The starting design is an 86-residue minibinder against a DUF6471 domain-containing protein from Cellvibrionaceae.

Target sequence: MSERYKDPVMQEVIRRTIRAAMVEENIGYRELSDRLAKAGVQQKESTLRTKISTGIMTSSLFLHLLHATKVRTLDMAALMMKYQNLSDEIMDD

Starting design: SELDEFFKRFMERMENYLAKLAGLSEEKKEEINDFLENNKGAIAFFLFYIVKAAEENELTEEEVEEEVEELFDAAEEILARIAESD

The predicted pose of the binder on its target:
């Protein structure tokens, strides 16, 4: 079984987290691609747009994106609450 | 908890990796510590996800270890880049 493609809730959490980080750092996808390339991570601007807009990416790429966007401290409790809230919305009985 | 055990593994692995790096300037040491402090929440969150997926039988034990290793490898790659470059 492969990882994240089975969990749209996680994909949404990833998407929102990276988009917020890009806004906070005030950078677009071109600058993000350049920063990743300097770190040895080859991701074309068009590929980044797709991966970030869908939230479909490896945990490895996500961590590199957090580093590239200079995310300071992610609050784990806030991330877990976001996950649970989205899970309730999507999985509503 | 299992999440706590994985997080302890992460911290031990990072410390062991750093102990093997020679010739780090104080500036590089500070950058590495900043990375670890800034991202430990994200690491813990991904470990939570991996543990949750295993508990829900969406990941096998082998897949759990592969995901954990991939995450830790990414952290080491970032540390290596900090240690090597400006």
């Amino acid at each position: 079984m492969s990882e994240r493609y089975k969990d749209p809730v996680m994909q949404e959490v990833i998407r929102r987290t990276i988009r917020a980080a890009m806004v906070e750092e005030n950078i677009g996808y071109r600058e993000l691609s350049d920063r990743l390339a300097k770190a040895g991570v080859q991701q074309k601007e068009s590929t980044l747009r797709t991966k970030i807009s869908t939230g479909i990416m490896t945990s490895s790429l996500f961590l590199h994106l957090l580093h590239a966007t200079k995310v300071r401290t992610l609050d784990m409790a806030a991330l877990m609450m976001k996950y649970q809230n989205l899970s309730d919305e999507i999985m509503d009985d | 908890s299992e999440l706590d055990e994985f997080f302890k593994r992460f911290m031990e692995r990072m410390e062991n990796y750093l102990a093997k790096l020679a010739g780090l300037s104080e500036e590089k040491k500070e950058e590495i510590n900043d990375f670890l402090e800034n991202n430990k929440g994200a690491i813990a969150f991904f470990l939570f996800y991996i543990v949750k997926a295993a508990e829900e039988n969406e990941l096998t034990e082998e897949e759990v270890e592969e995901e954990v290793e991939e995450l830790f490898d990414a952290a080491e790659e970032i540390l290596a880049r900090i240690a090597e470059s400006d």

The binder meets the target with its second and third helices. On helix 2, F45 lies among the target's M10, V13, L79, M80 and Y83, flanked by F46 against target M10 and F62, F48 against target M80, and Y49 against target D7 and M10. Helix 3 runs from the target's N-terminus, where binder E67 forms a salt bridge with R4, to the target's L63, H64 and H67, which meet binder I78. All structures and outcomes here are computed, with effects on binding inferred from modelled complexes and not from experiment.

## Design 1: E58->K

E58->K is predicted to be harmless, and the starting design remains the running best. In this binder loop, the glutamate only grazes the target's M1, while the lysine rests against the target's Y5. A few contacts fade elsewhere, and the charge reversal brings no net gain.

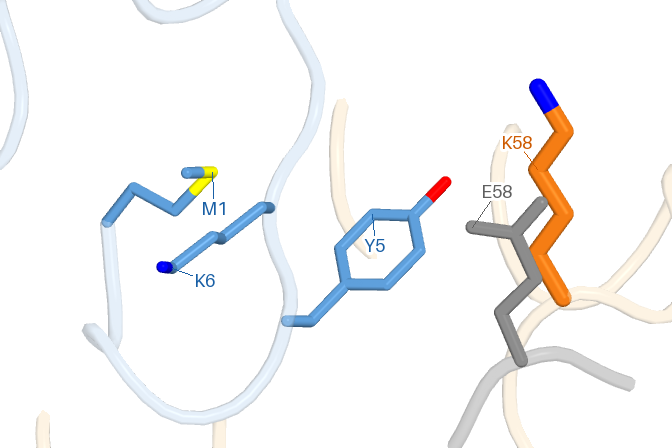
E58->K near target M1, Y5 and K6, with the old side chain in gray, the new one in orange and target residues in blue. Throughout, dashed lines are the polar contacts of just the one model drawn; the text goes by what most predictions agree on, which may be fewer bonds.

## Design 2: F35->L + F48->I

With F35->L + F48->I, predicted affinity is lower. In the running best, these helix 2 rings cover the target's L63 and H67 (F35) and M80 (F48). The variant cannot be placed reliably on the target. Smaller aliphatic side chains may cover too little surface, but either substitution could be responsible.

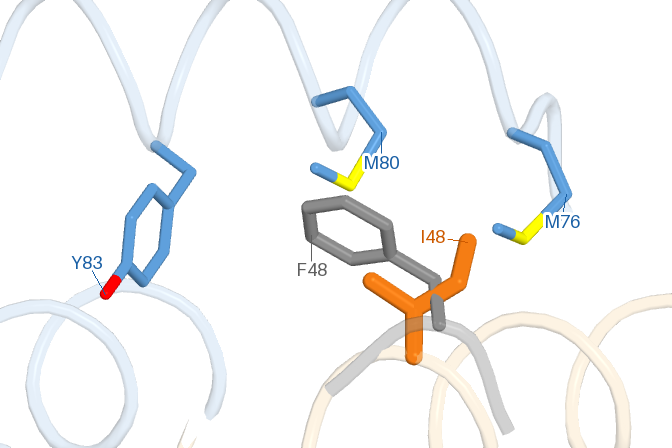
F48->I beside target M76, M80 and Y83.

## Design 3: F48->W + E63->Q

F48->W + E63->Q is predicted to improve binding and becomes the running best. Where F48 reaches only the target's M80, W48 spreads across M76, M80 and Y83, and neighbouring binder Y49 gains a hydrogen bond to target D7. On helix 3, Q63 gives up the glutamate's contact with target M1. The broad indole plausibly suits the flexible, nonpolar methionines, although neither substitution is tested alone.

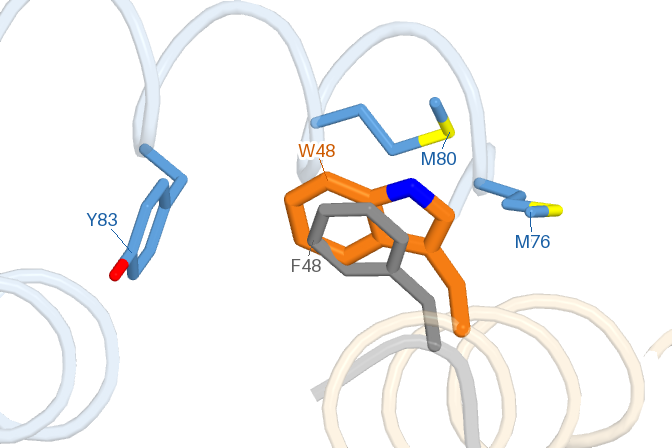
F48->W with target M76, M80 and Y83.

## Design 4: I78->L + R81->H

I78->L + R81->H ranks about level with the running best and is not kept. Both helix 3 replacements do what their predecessors do: L78 lies against the target's L63, H64 and H67, and H81 keeps the hydrogen bond to the backbone of target A39. This end of the interface seems to tolerate changes that preserve those roles.

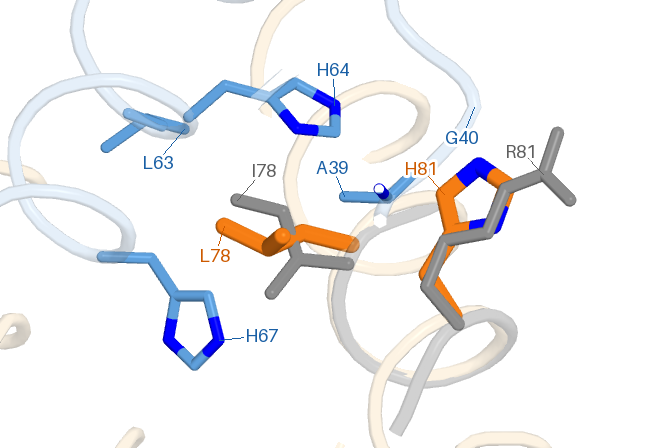
I78->L + R81->H among target A39, G40, L63, H64 and H67.

## Design 5: I78->R

I78->R is less likely to bind, by the model. The isoleucine sits against the target's L63, H64 and H67, whereas the arginine only brushes A39, H64 and H67. The binder's F35 and I43 also lose contacts on this patch. Since leucine is tolerated in design 4, the position probably needs a compact hydrophobic side chain, which a long, charged one cannot replace.

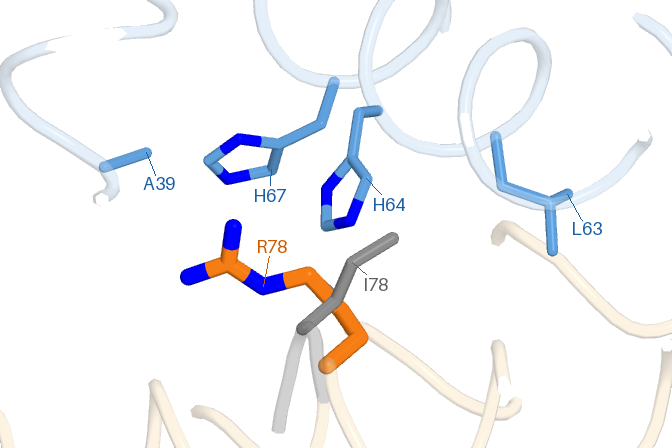
I78->R near target A39, L63, H64 and H67.

## Design 6: N38->Q + W48->F

Predicted affinity is much lower with N38->Q + W48->F. On helix 2, N38 hydrogen bonds to the backbone of target R72; the longer glutamine still touches that residue but loses the bond. F48 keeps the target's M76 and M80 but lets go of Y83. Both losses could matter, and their shares cannot be separated.

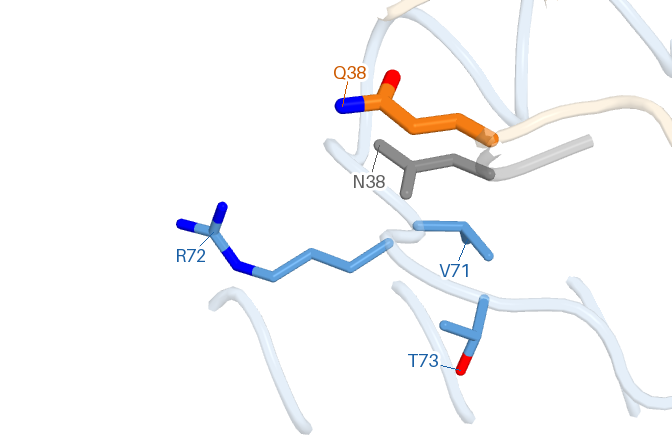
N38->Q beside target V71, R72 and T73.

## Design 7: A42->G + Y49->A

A42->G + Y49->A is predicted to impair binding. Binder Y49 touches the target's Y5, D7, M10 and Y83 and hydrogen bonds to D7, while alanine retains only M10. A42 has just slight contact with the target's L66, L74 and L79, and glycine has less still. Losing the tyrosine is the more visible change, but glycine may also loosen helix 2.

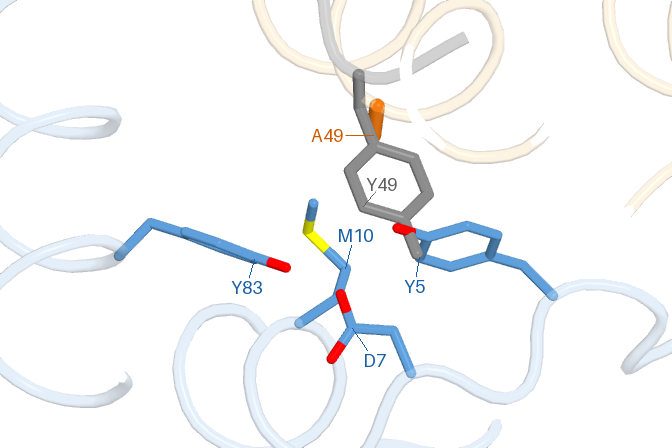
Y49->A with target Y5, D7, M10 and Y83.

## Design 8: E67->D + A74->L

E67->D + A74->L ranks far lower, and the model finds no dependable binding arrangement. In the running best, these helix 3 positions differ: E67 merely skims the target's E3, while A74 sits against the target's S60. A leucine may be too bulky where the two helices approach so closely, though this pair alone cannot show that.

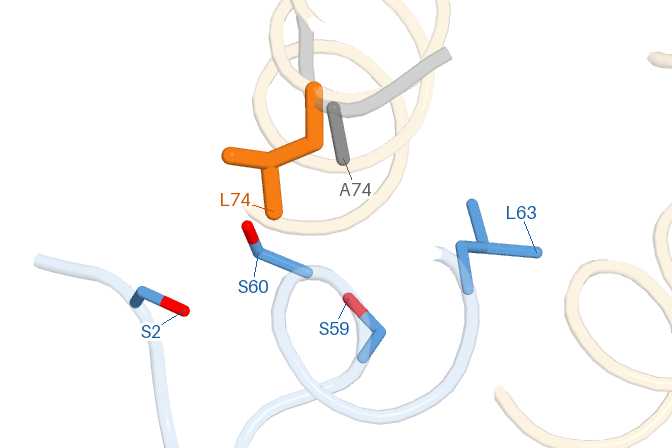
A74->L, laid onto the earlier design's pose, near target S2, S59, S60 and L63.

## Design 9: N39->W + F45->H

By the model, N39->W + F45->H is much less likely to bind, and its placement is uncertain. Binder F45 normally occupies the hydrophobic pocket formed by the target's M10, V13, L79, M80 and Y83, where a polar histidine would be a poor match. Binder N39 only edges the target's L66, but tryptophan adds considerable bulk there and may also contribute.

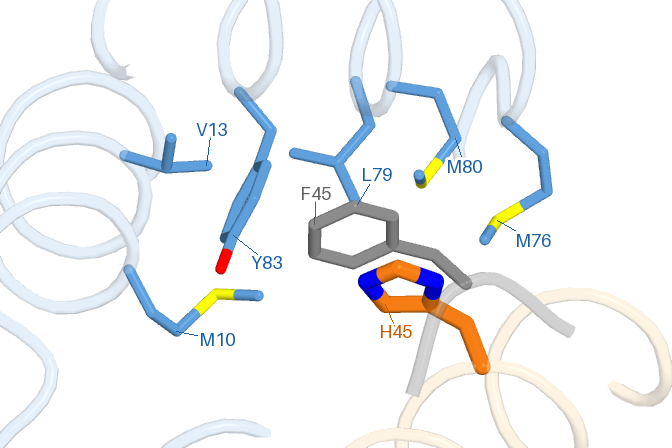
F45->H among target M10, V13, M76, L79, M80 and Y83.

## Design 10: A42->K + F46->N

A42->K + F46->N is predicted to be very harmful, leaving no trustworthy model of the complex. Binder A42 faces the target's L66, L74 and L79, and F46 rests on the target's Y5, M10 and F62. The pair would put a charge beside leucines and swap a ring for a small amide, and either could spoil this largely nonpolar contact.

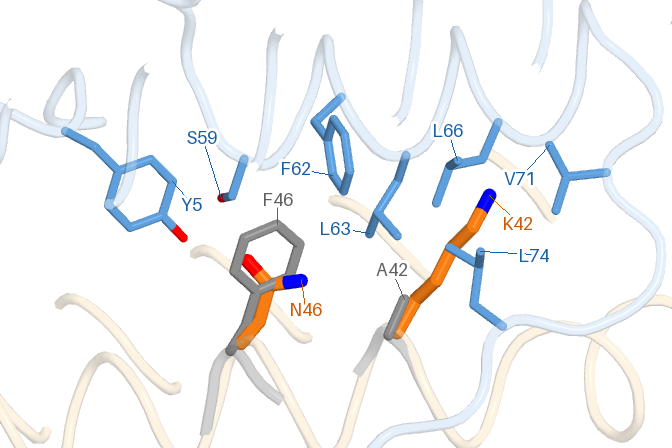
A42->K + F46->N, laid onto the earlier design's pose, with target Y5, S59, F62, L63, L66, V71 and L74.

## Design 11: A42->I + I82->L

Predicted affinity falls with A42->I + I82->L. I42 makes firmer contact with the target's L66 and L74 than alanine does, but on helix 3, L82 retreats from the target's H67. Binder F35 also loses H67, and F45 loses target Y83. New salt bridges to target R4 evidently do not compensate, and the contacts single out neither substitution.

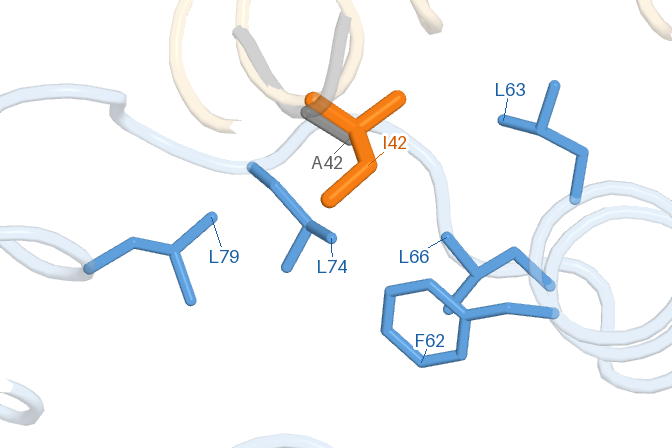
A42->I facing target F62, L63, L66, L74 and L79.

## Design 12: L3->R + Y49->S

The design carrying L3->R + Y49->S ranks lower. On helix 1, R3 leans on the target's M76, which the leucine hardly reaches. S49 loses the tyrosine's hydrogen bond to target D7 and only brushes the target's M1, Y5 and M10. Together with design 7, this suggests that position 49 needs the reach of a large side chain, though both designs carry another substitution.

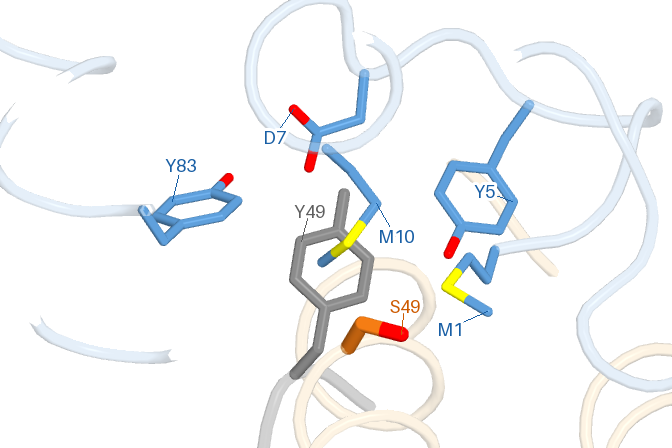
Y49->S near target M1, Y5, D7, M10 and Y83.

## Design 13: F46->Y

F46->Y is predicted to improve binding greatly and becomes the running best. The ring keeps the target's M10 and F62, trades Y5 for S59, and gains a hydrogen bond to target S2. Helix 3 also picks up contacts with the target's M1, S59 and S60. Tyrosine probably suits this boundary because its ring serves the nonpolar residues while its hydroxyl can meet polar ones.

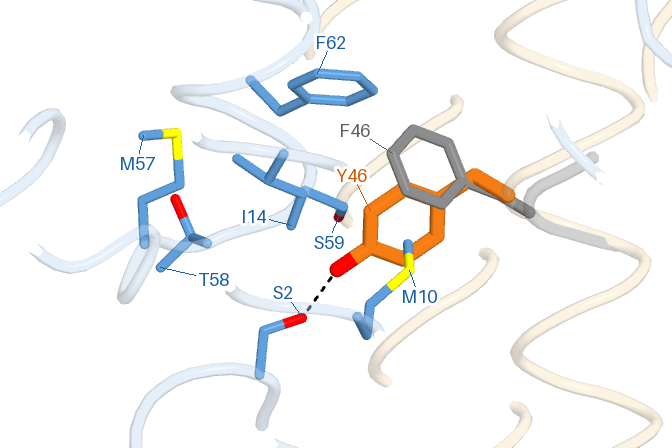
F46->Y with target S2, M10, I14, M57, T58, S59 and F62.

## Design 14: E67->D

E67->D leaves predicted affinity about unchanged and is not carried forward here. Binder E67 touches the target's M1 and hydrogen bonds to S2; the shorter aspartate instead forms a salt bridge with target R4 and a hydrogen bond to Y5. Helix 3 meanwhile loses the target's S59 and S60, so gains and losses seem to cancel. This makes A74->L the likelier cause of the drop in design 8.

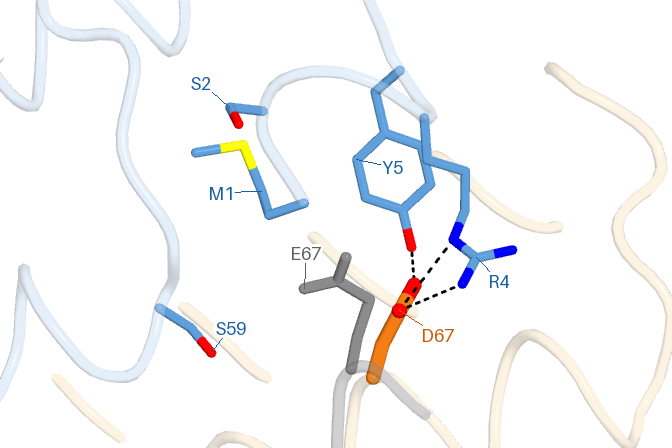
E67->D beside target M1, S2, R4, Y5 and S59.

## Design 15: F45->Y

F45->Y is predicted to impair binding severely, and the binder no longer settles into a reliable position. The only addition is a hydroxyl, on the ring enclosed by the target's M10, V13, L79, M80 and Y83. That pocket probably lacks the room or a hydrogen-bond partner for it, which also fits the result with histidine in design 9.

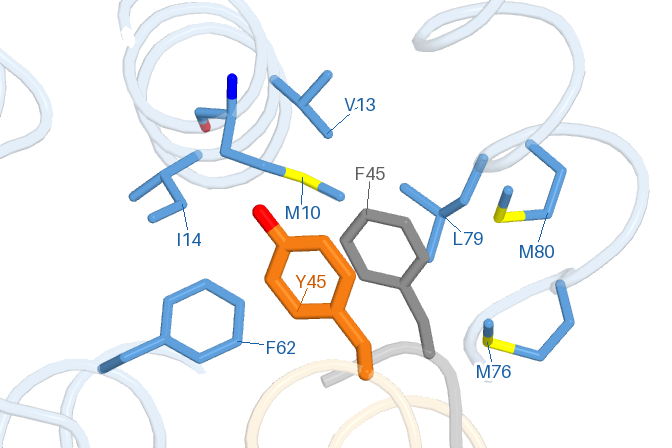
F45->Y among target M10, V13, I14, F62, M76, L79 and M80.

## Design 16: E67->D + R81->F

E67->D + R81->F ranks higher and becomes the running best. D67 keeps the target's M1 and exchanges hydrogen bonds to S2 for a salt bridge with R4. F81 gives up the arginine's hydrogen bond to the backbone of target A39 and lies across the target's K38, A39 and H67. Because E67->D alone makes little difference, the gain probably comes from the ring's broader contact, at least when D67 is present.

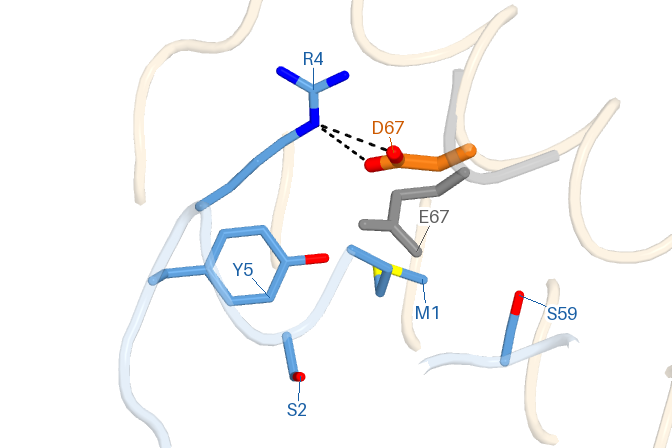
E67->D with target M1, S2, R4, Y5 and S59.

## Design 17: A42->I + Y46->W

A42->I + Y46->W is predicted to be harmful. I42 adds the target's L66 to the alanine's contact with L74. W46 keeps the target's M10, S59 and F62 and swaps M1 for I14. However, binder N38 loses its hydrogen bonds to target T73 and the backbone of L74. Extra bulk may push helix 2 away from that loop, but either substitution could be the cause.

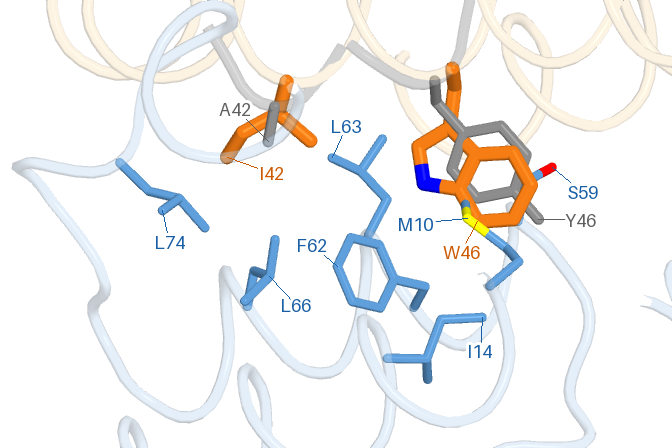
A42->I + Y46->W among target M10, I14, S59, F62, L63, L66 and L74.

## What this target wants

Design 16 is the best overall, with a confidently modelled interface and much higher predicted affinity than the start. It carries F46->Y + F48->W + E63->Q + E67->D + R81->F.

Final sequence: SELDEFFKRFMERMENYLAKLAGLSEEKKEEINDFLENNKGAIAFYLWYIVKAAEENELTEEQVEEDVEELFDAAEEILAFIAESD

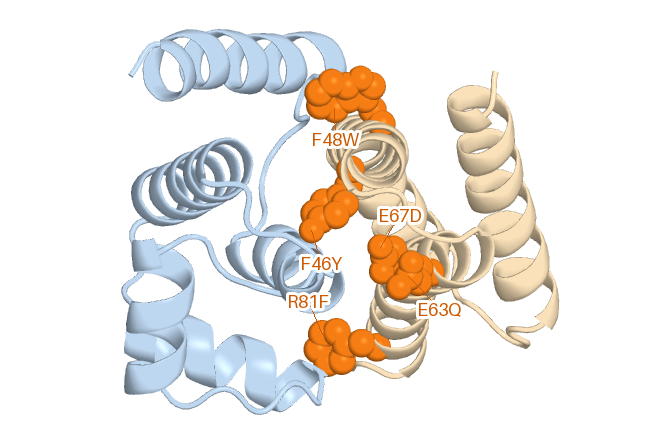
The final complex, with the target in pale blue, the binder in pale orange and side chains that differ from the start as orange spheres.

The predictions favor an aromatic cluster on binder helix 2, each ring matched to its surroundings. Position 45 wants plain phenylalanine in the hydrophobic pocket, while 46 does best with tyrosine at the more polar boundary by target S59. With less certainty, since they are only tested in pairs, they favor W48 over the target's M76, M80 and Y83, Y49 reaching target D7, N38 bonding to the loop around target T73, and F35 over target L63 and H67.

On helix 3, they favor a branched hydrophobic residue at 78 and phenylalanine at 81, near the target's H67. Either acidic residue serves at 67, beside the target's N-terminus.

The changes to avoid, by the model, are a polar group at 45 and arginine at 78, and probably a small side chain at 46 or 49. Alanine is the safest choice at 42 and 74, where every replacement appears in a lower-ranked design, though always alongside another substitution.